The target is an archease domain-containing protein from Thermosipho.

Target sequence: MYREIDHTADIAFEIVNDTFLGLLEDILKIIHDTYKVENINCNIAKVQEYDIKENEDGVFDIVNDWIAAIELGYFPVKIEKDKKYKTTFCSYSKIEGETFKALTYHNLKIEKKANKLSIKVVFDI

Starting minibinder sequence: MSRSERFQRLRKLGVELARVLPDEEQFPAWSVVNSVIRELEKSEAPDVDERIDAFERELRALIAAN

A model of the two together, with the target as the first chain:
């Protein structure tokens, strides 16, 4: 008996920063460095606010919101904290190359070491 | 199909649902889908596979209704 084996690819990053916002900014930079986005137009923009805890659930929800918004034609250009976390999205014409299908919850954990926060993020590709 | 692939399918359905909704409902729709997937990914309950199947059926029904 033969079975097809699962060959889904993953990519993982380890991130270290001083703040929770800094972790999110670094994850956003990973997305910016991975996606080859053309013709970003911030005249057509959306802002999403998040009511999240500064924990793994918050990272999961925000980052997967970014991935979903990209599928809907909106690219996340900035994450900031002003009472609440908020992402600014701008429209775009085209993405080429690799994209992420999702950030997985598996092994998603924020660790505090001295005055630093670290997180391992695993994306499905 | 792996559990990871089933969650990816749920996400695609969530995006598809958002596309057929009015602009003001799109973001709340994908936020709900993400939250449900998060709770399913966290769960160690024995009925998780049944819950994934039920949510997929719900998303497909919502898409069809719009």
């Amino acid at each position: 008996m033969y079975r097809e084996i699962d060959h889904t690819a993953d990519i993982a990053f380890e991130i270290v920063n001083d703040t929770f916002l800094g972790l999110l900014e670094d994850i956003l930079k990973i997305i910016h460095d991975t996606y080859k986005v053309e013709n970003i137009n911030c005249n057509i923009a959306k802002v999403q606010e998040y009511d999240i805890k500064e924990n793994e659930d918050g990272v999961f929800d925000i980052v997967n919101d970014w991935i979903a918004a990209i599928e809907l034609g909106y690219f996340p250009v900035k994450i900031e904290k002003d009472k609440k976390y908020k992402t600014t999205f701008c429209s775009y014409s085209k993405i080429e190359g690799e994209t992420f299908k999702a950030l997985t919850y598996h092994n998603l954990k924020i660790e505090k070491k001295a005055n630093k926060l670290s997180i391992k993020v695993v994306f499905d590709i | 199909m792996s559990r990871s692939e089933r969650f990816q399918r749920l996400r695609k359905l969530g995006v598809e649902l958002a596309r057929v909704l009015p602009d003001e409902e799109q973001f709340p729709a994908w936020s709900v889908v993400n939250s449900v997937i998060r709770e399913l990914e966290k769960s160690e309950a024995p009925d998780v596979d049944e819950r994934i199947d039920a949510f997929e059926r719900e998303l497909r029904a919502l898409i069809a209704a719009n």

All structures and outcomes were computed rather than measured, with each mutation judged by comparing predicted interfaces.

## Variant 1: R38Y

R38Y scored far below the starting design, which remained the parent. On the binder's second helix, Arg38 had formed salt bridges with the target's Asp57 and Asp61 and lain against Phe60 and Tyr105. With tyrosine the binder could not be placed reliably, so blaming the lost charge is only an inference.

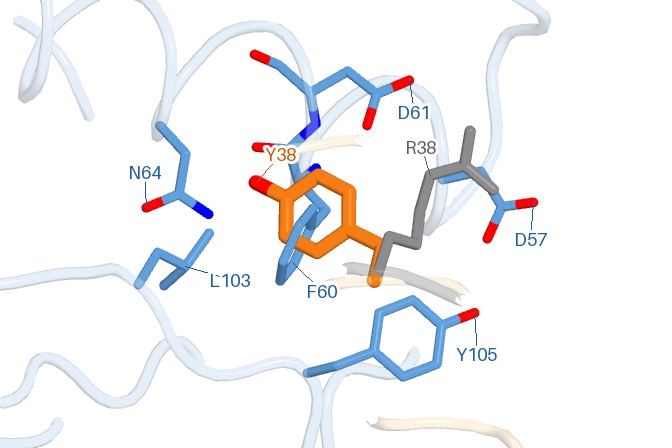
R38Y laid onto the parent's pose, with the old side chain gray, the new one orange, and target residues including Asp57, Phe60, Asp61 and Tyr105 blue. These views use one predicted model apiece and draw its polar contacts as dashes; the discussion ignores those that don't recur across predictions.

## Variant 2: S35P

S35P came out ahead and was carried forward. Ser35, in the second helix, had no consistent target partner, whereas proline grazed the target's Asp61. Proline often disrupts helices, and so faint a contact does not readily explain the gain.

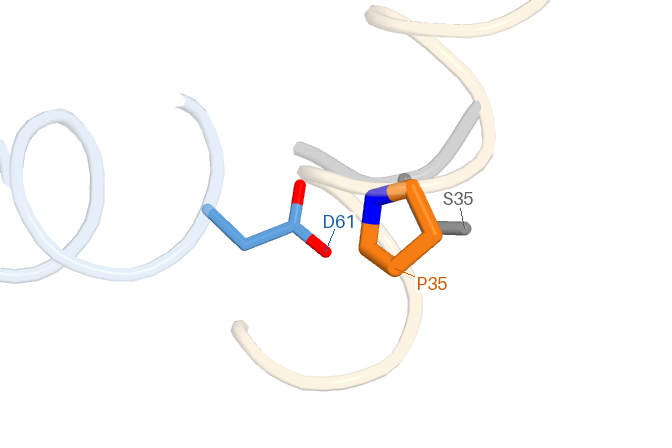
S35P beside the target's Asp61.

## Variant 3: R38L

R38L was predicted to be very harmful to the new parent. Leucine rested against the target's Phe60, Asp61 and Asn64, but both salt bridges and the contact with Tyr105 disappeared. Hydrophobic packing apparently could not replace a positive charge between two aspartates.

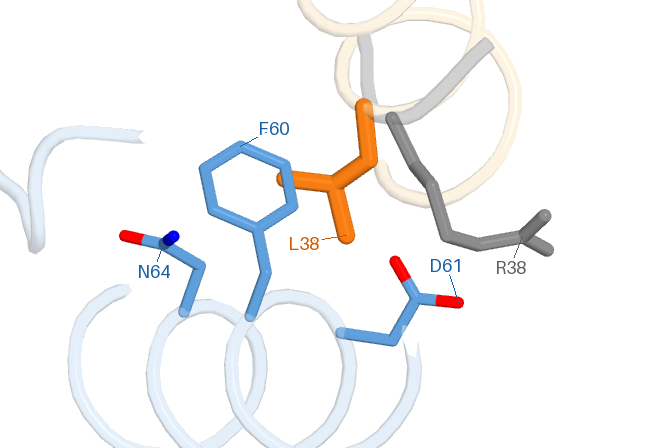
R38L with target Phe60, Asp61 and Asn64, the parent laid onto the new pose.

## Variant 4: A18I

A18I, in the first helix, came out far behind. Both side chains met the target's Leu72, but with isoleucine the binder shifted, and its Arg11 and Asn34 left the target's Ala102 and Asn64, respectively. The branched side chain was probably too bulky for the original fit.

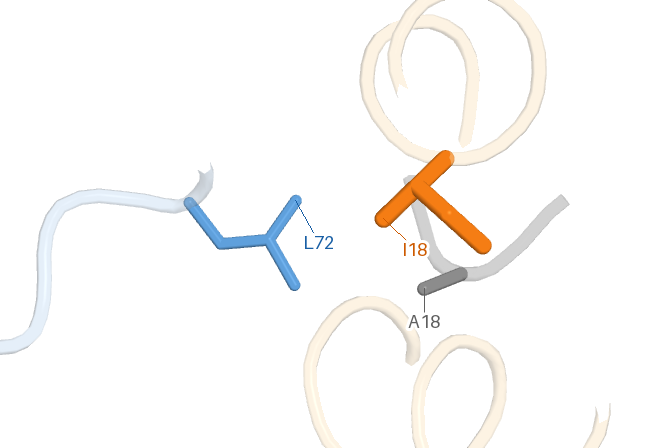
A18I next to the target's Leu72.

## Variant 5: K42I

With K42I, the design scored far below the parent. Lys42, on the second helix, had paired with the target's Asp57 and leaned on Tyr105. Isoleucine kept only the tyrosine contact, suggesting that the charged tip of lysine mattered.

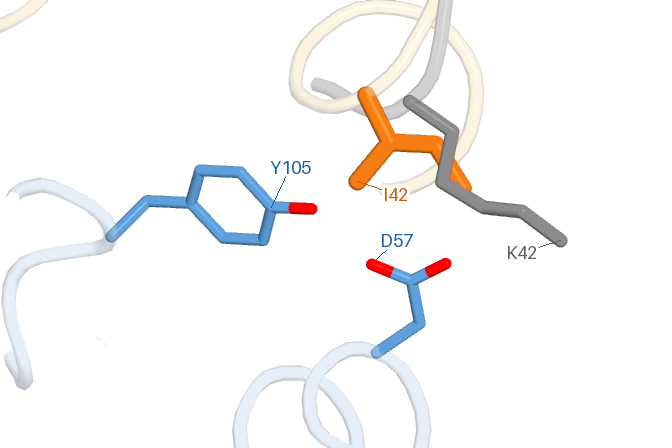
K42I with target Asp57 and Tyr105, the parent laid onto the new pose.

## Variant 6: R19D

R19D was predicted to be harmful. From the first helix, Arg19 had donated a hydrogen bond to the backbone of the target's Glu71; aspartate touched Leu72 instead. Losing that donor and bringing a negative charge near a glutamate may both have contributed.

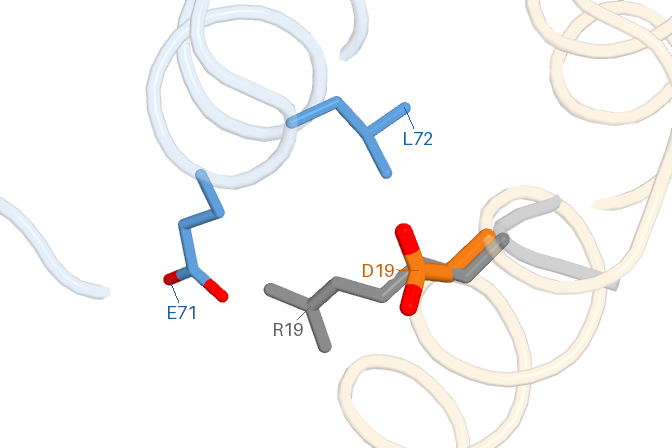
R19D near the target's Glu71 and Leu72.

## Variant 7: P35T

P35T came out far behind the parent. Threonine brushed the target's Asp61 just as proline had, but the neighboring binder residue Asn34 lost contact with the target's Asn64. Since proline outscored both serine and threonine, its advantage may lie in shaping the local backbone.

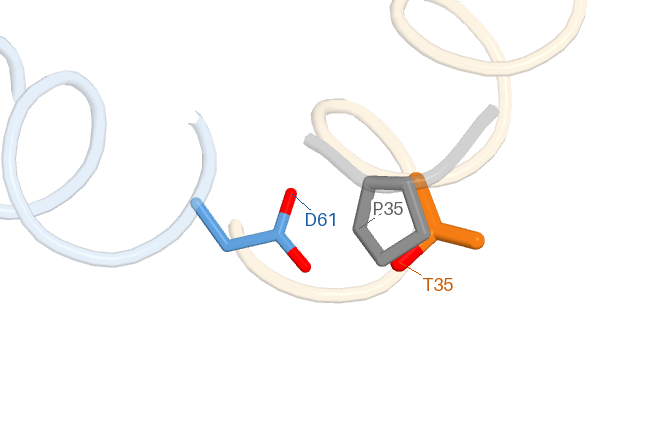
P35T beside the target's Asp61.

## Variant 8: R38K

R38K scored far below the parent. Lysine still touched the target's Asp57, Phe60, Asp61 and Tyr105, but formed a salt bridge only with Asp61. Charge alone therefore seemed insufficient: arginine's broad guanidinium group can span two carboxylates more easily than lysine's single amino group.

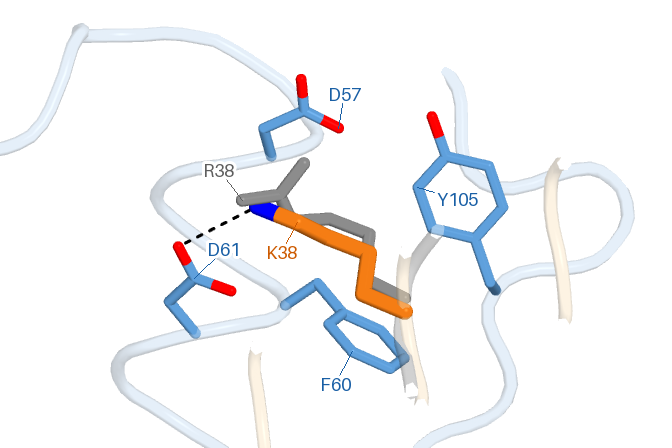
R38K among the target's Asp57, Phe60, Asp61 and Tyr105.

## Variant 9: N34Y

The prediction rated N34Y as very harmful. Asn34, on the second helix, had sat against the target's Asn64, while tyrosine found no lasting partner. The binder's Arg11, Phe27 and Arg38 each lost a packing contact too, as though the large ring had unsettled the wider interface.

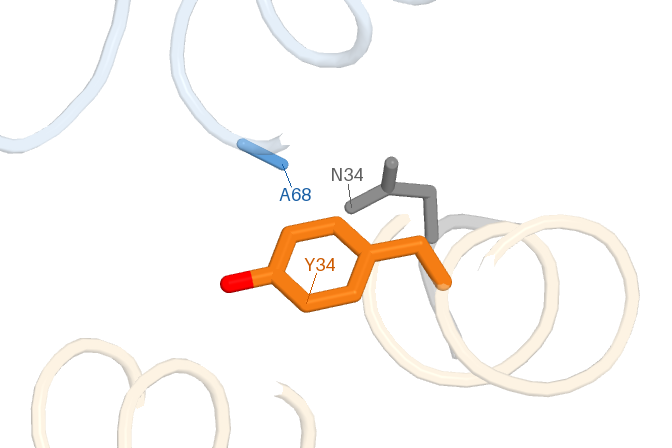
N34Y with target Ala68, the parent laid onto the new pose.

## Variant 10: K42S

K42S came out behind. Like isoleucine, serine retained the contact with the target's Tyr105 and gave up the salt bridge to Asp57, again pointing to the value of that ion pair. A new hydrogen bond from the binder's Asn34 to the backbone of the target's Asp61 may have softened the loss.

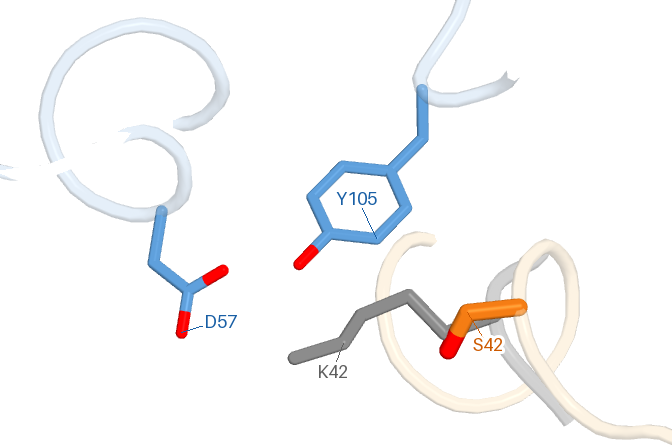
K42S near the target's Asp57 and Tyr105.

## Variant 11: R11A

R11A was predicted to be harmless, but brought no gain and was not kept. Shortening this first-helix side chain removed its contact with the target's Ala102, while the binder's Gln8 gained packing against the target's Asp124. Arginine seemed to contribute little here.

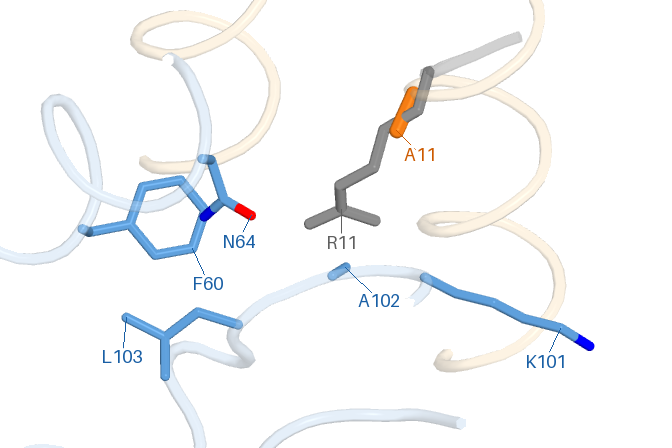
R11A with target residues including Asn64 and Ala102.

## Variant 12: D23E

D23E scored level with the parent, so Asp23 stayed. At this second-helix position, a backbone hydrogen bond with the target's Lys46 gave way to packing and a salt bridge with the same lysine. One polar link may simply have replaced another of similar worth.

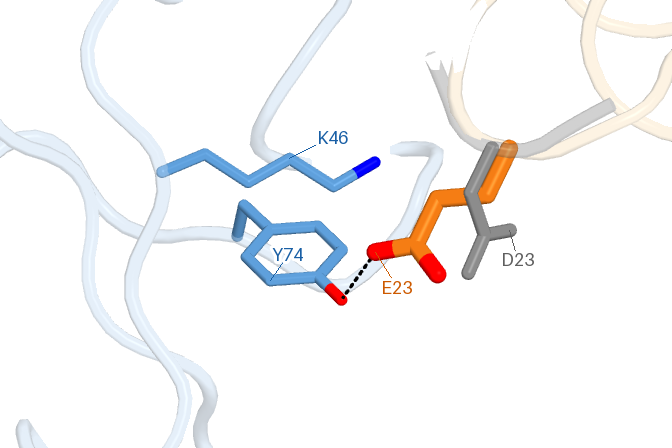
D23E near the target's Lys46 and Tyr74.

## Variant 13: F27R

F27R came out about even and was not adopted. On the second helix, Phe27 had nestled among the target's Lys46, Gln48, Ala69, Tyr74 and Phe89. Arginine packed only against Gln48 and Phe89, but added a hydrogen bond to Gln48 and a salt bridge to Asp65, which plausibly offset the lost aromatic packing.

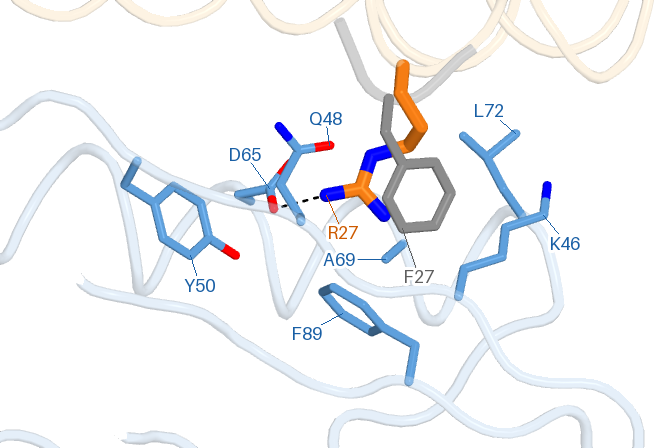
F27R with target residues including Gln48, Asp65 and Phe89.

## Variant 14: R11H

R11H scored above the parent and joined S35P in the new one. Histidine preserved arginine's contact with the target's Ala102 and also reached Asn64, while the binder's Arg19 picked up the target's Leu72. As removing arginine with alanine had changed little, the benefit likely came from the fit of the compact ring.

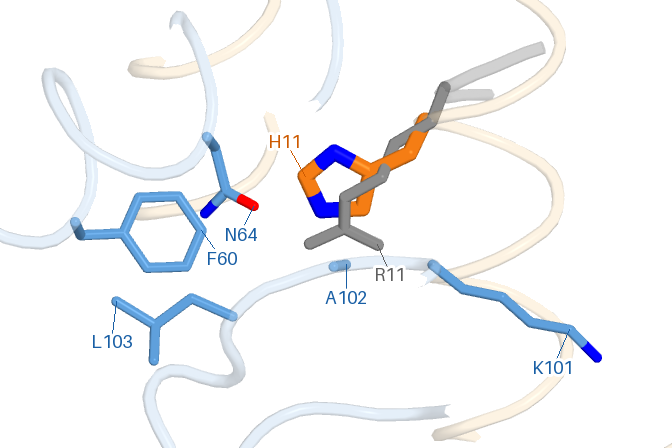
R11H with target residues including Asn64 and Ala102.

## Variant 15: R38T

R38T fell far behind the updated parent. Of arginine's target partners, short, uncharged threonine kept only Phe60, losing Tyr105 and both aspartates. As with the other replacements here, failure to bridge Asp57 and Asp61 together was the likely cause.

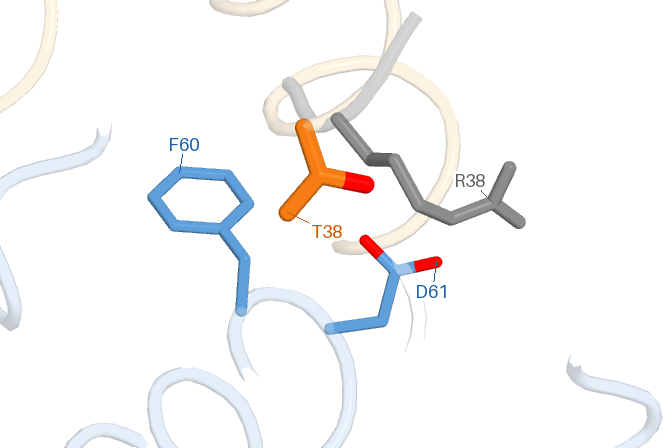
R38T with target Phe60 and Asp61, the parent laid onto the new pose.

## Variant 16: E41F

E41F was predicted to be neutral, leaving the parent unchanged. Glu41, on the second helix, had touched the target's Phe60 and Tyr105 and hydrogen-bonded to the latter's backbone. Phenylalanine made no persistent contact, but the binder's Phe7 now met the target's Phe60, Ala102 and Leu103, perhaps compensating.

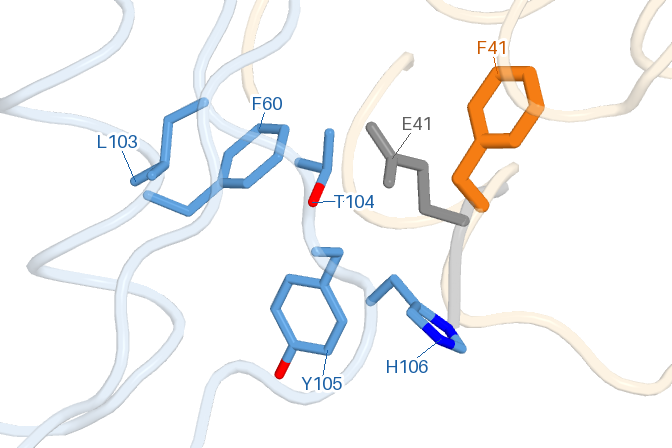
E41F with target residues including Phe60, Leu103 and Tyr105.

## Variant 17: E5D

E5D scored about the same as the parent and was not retained. In the first helix, Glu5 had sat close to the target's similarly charged Asp6; the shorter aspartate hydrogen-bonded to Thr8 instead. The exchange looked favorable, so this position may carry little weight.

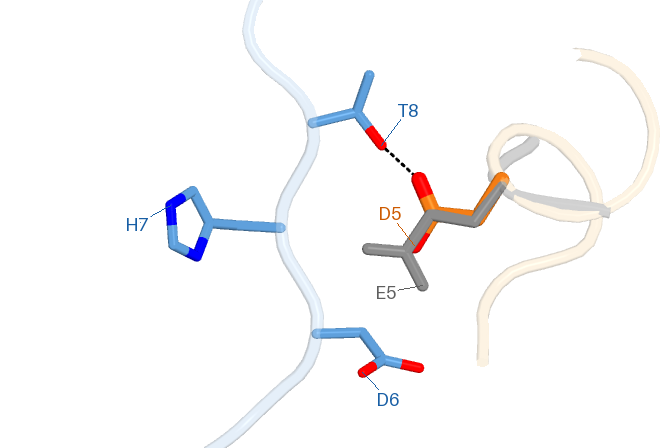
E5D near the target's Asp6, His7 and Thr8.

## Variant 18: W30I

W30I was predicted to be helpful and was kept. Like tryptophan, isoleucine at this second-helix position lay against the target's Asp65 and Ala68, and it also reached Leu72. The binder's Phe27 joined it on that leucine as Val15 and Arg19 withdrew, and its Ser31 gained hydrogen bonds to the target's Gln48 and Asp65. The smaller hydrophobic side chain may have let the helix seat more snugly.

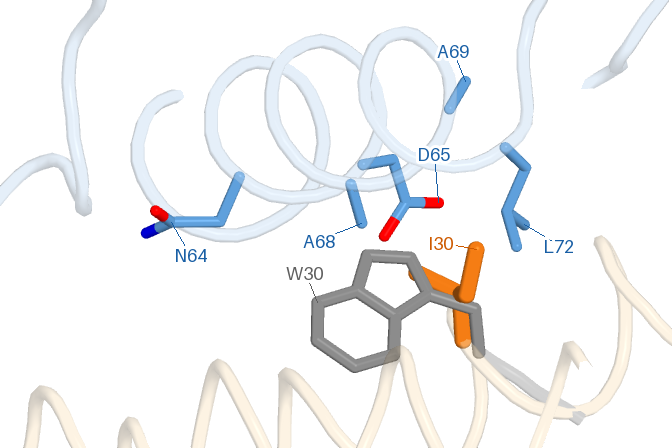
W30I with target residues including Asp65, Ala68 and Leu72.

## The best design and what the target favors

The best design carried R11H/W30I/S35P and scored far above the start, with a confidently predicted interface.

Final sequence: MSRSERFQRLHKLGVELARVLPDEEQFPAISVVNPVIRELEKSEAPDVDERIDAFERELRALIAAN

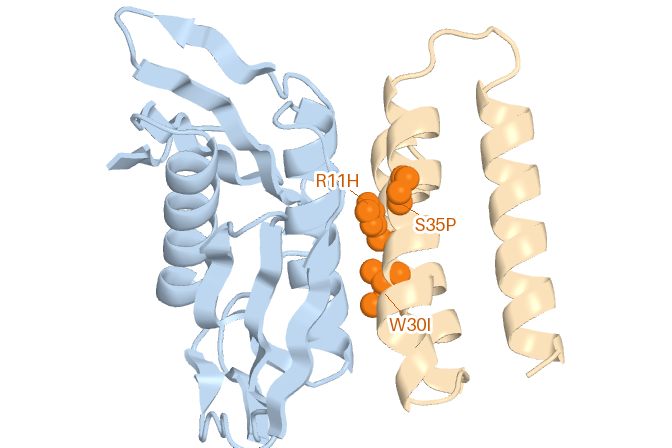
The final complex, with the target pale blue, the binder pale orange and the side chains changed by R11H/W30I/S35P as orange spheres.

Above all, the predictions favored positive charge facing the target's acidic Asp57 and Asp61: arginine at binder position 38 to bridge both, and lysine at 42 to pair with Asp57. Along the same helix they preferred proline at 35, asparagine at 34 against the target's Asn64, and a medium-sized hydrophobic residue, isoleucine, at 30 against Ala68 and Leu72. On the binder's first helix, they favored histidine at 11, a small side chain at 18 and a hydrogen-bond donor such as arginine at 19.

Binder positions 5, 23, 27 and 41 each tolerated the one alternative tried. The changes to avoid, according to the predictions, were replacing Arg38, even with lysine, removing the charge at 42, returning to a small hydroxyl side chain at 35, adding bulk at 18 or 34, and placing an acid at 19.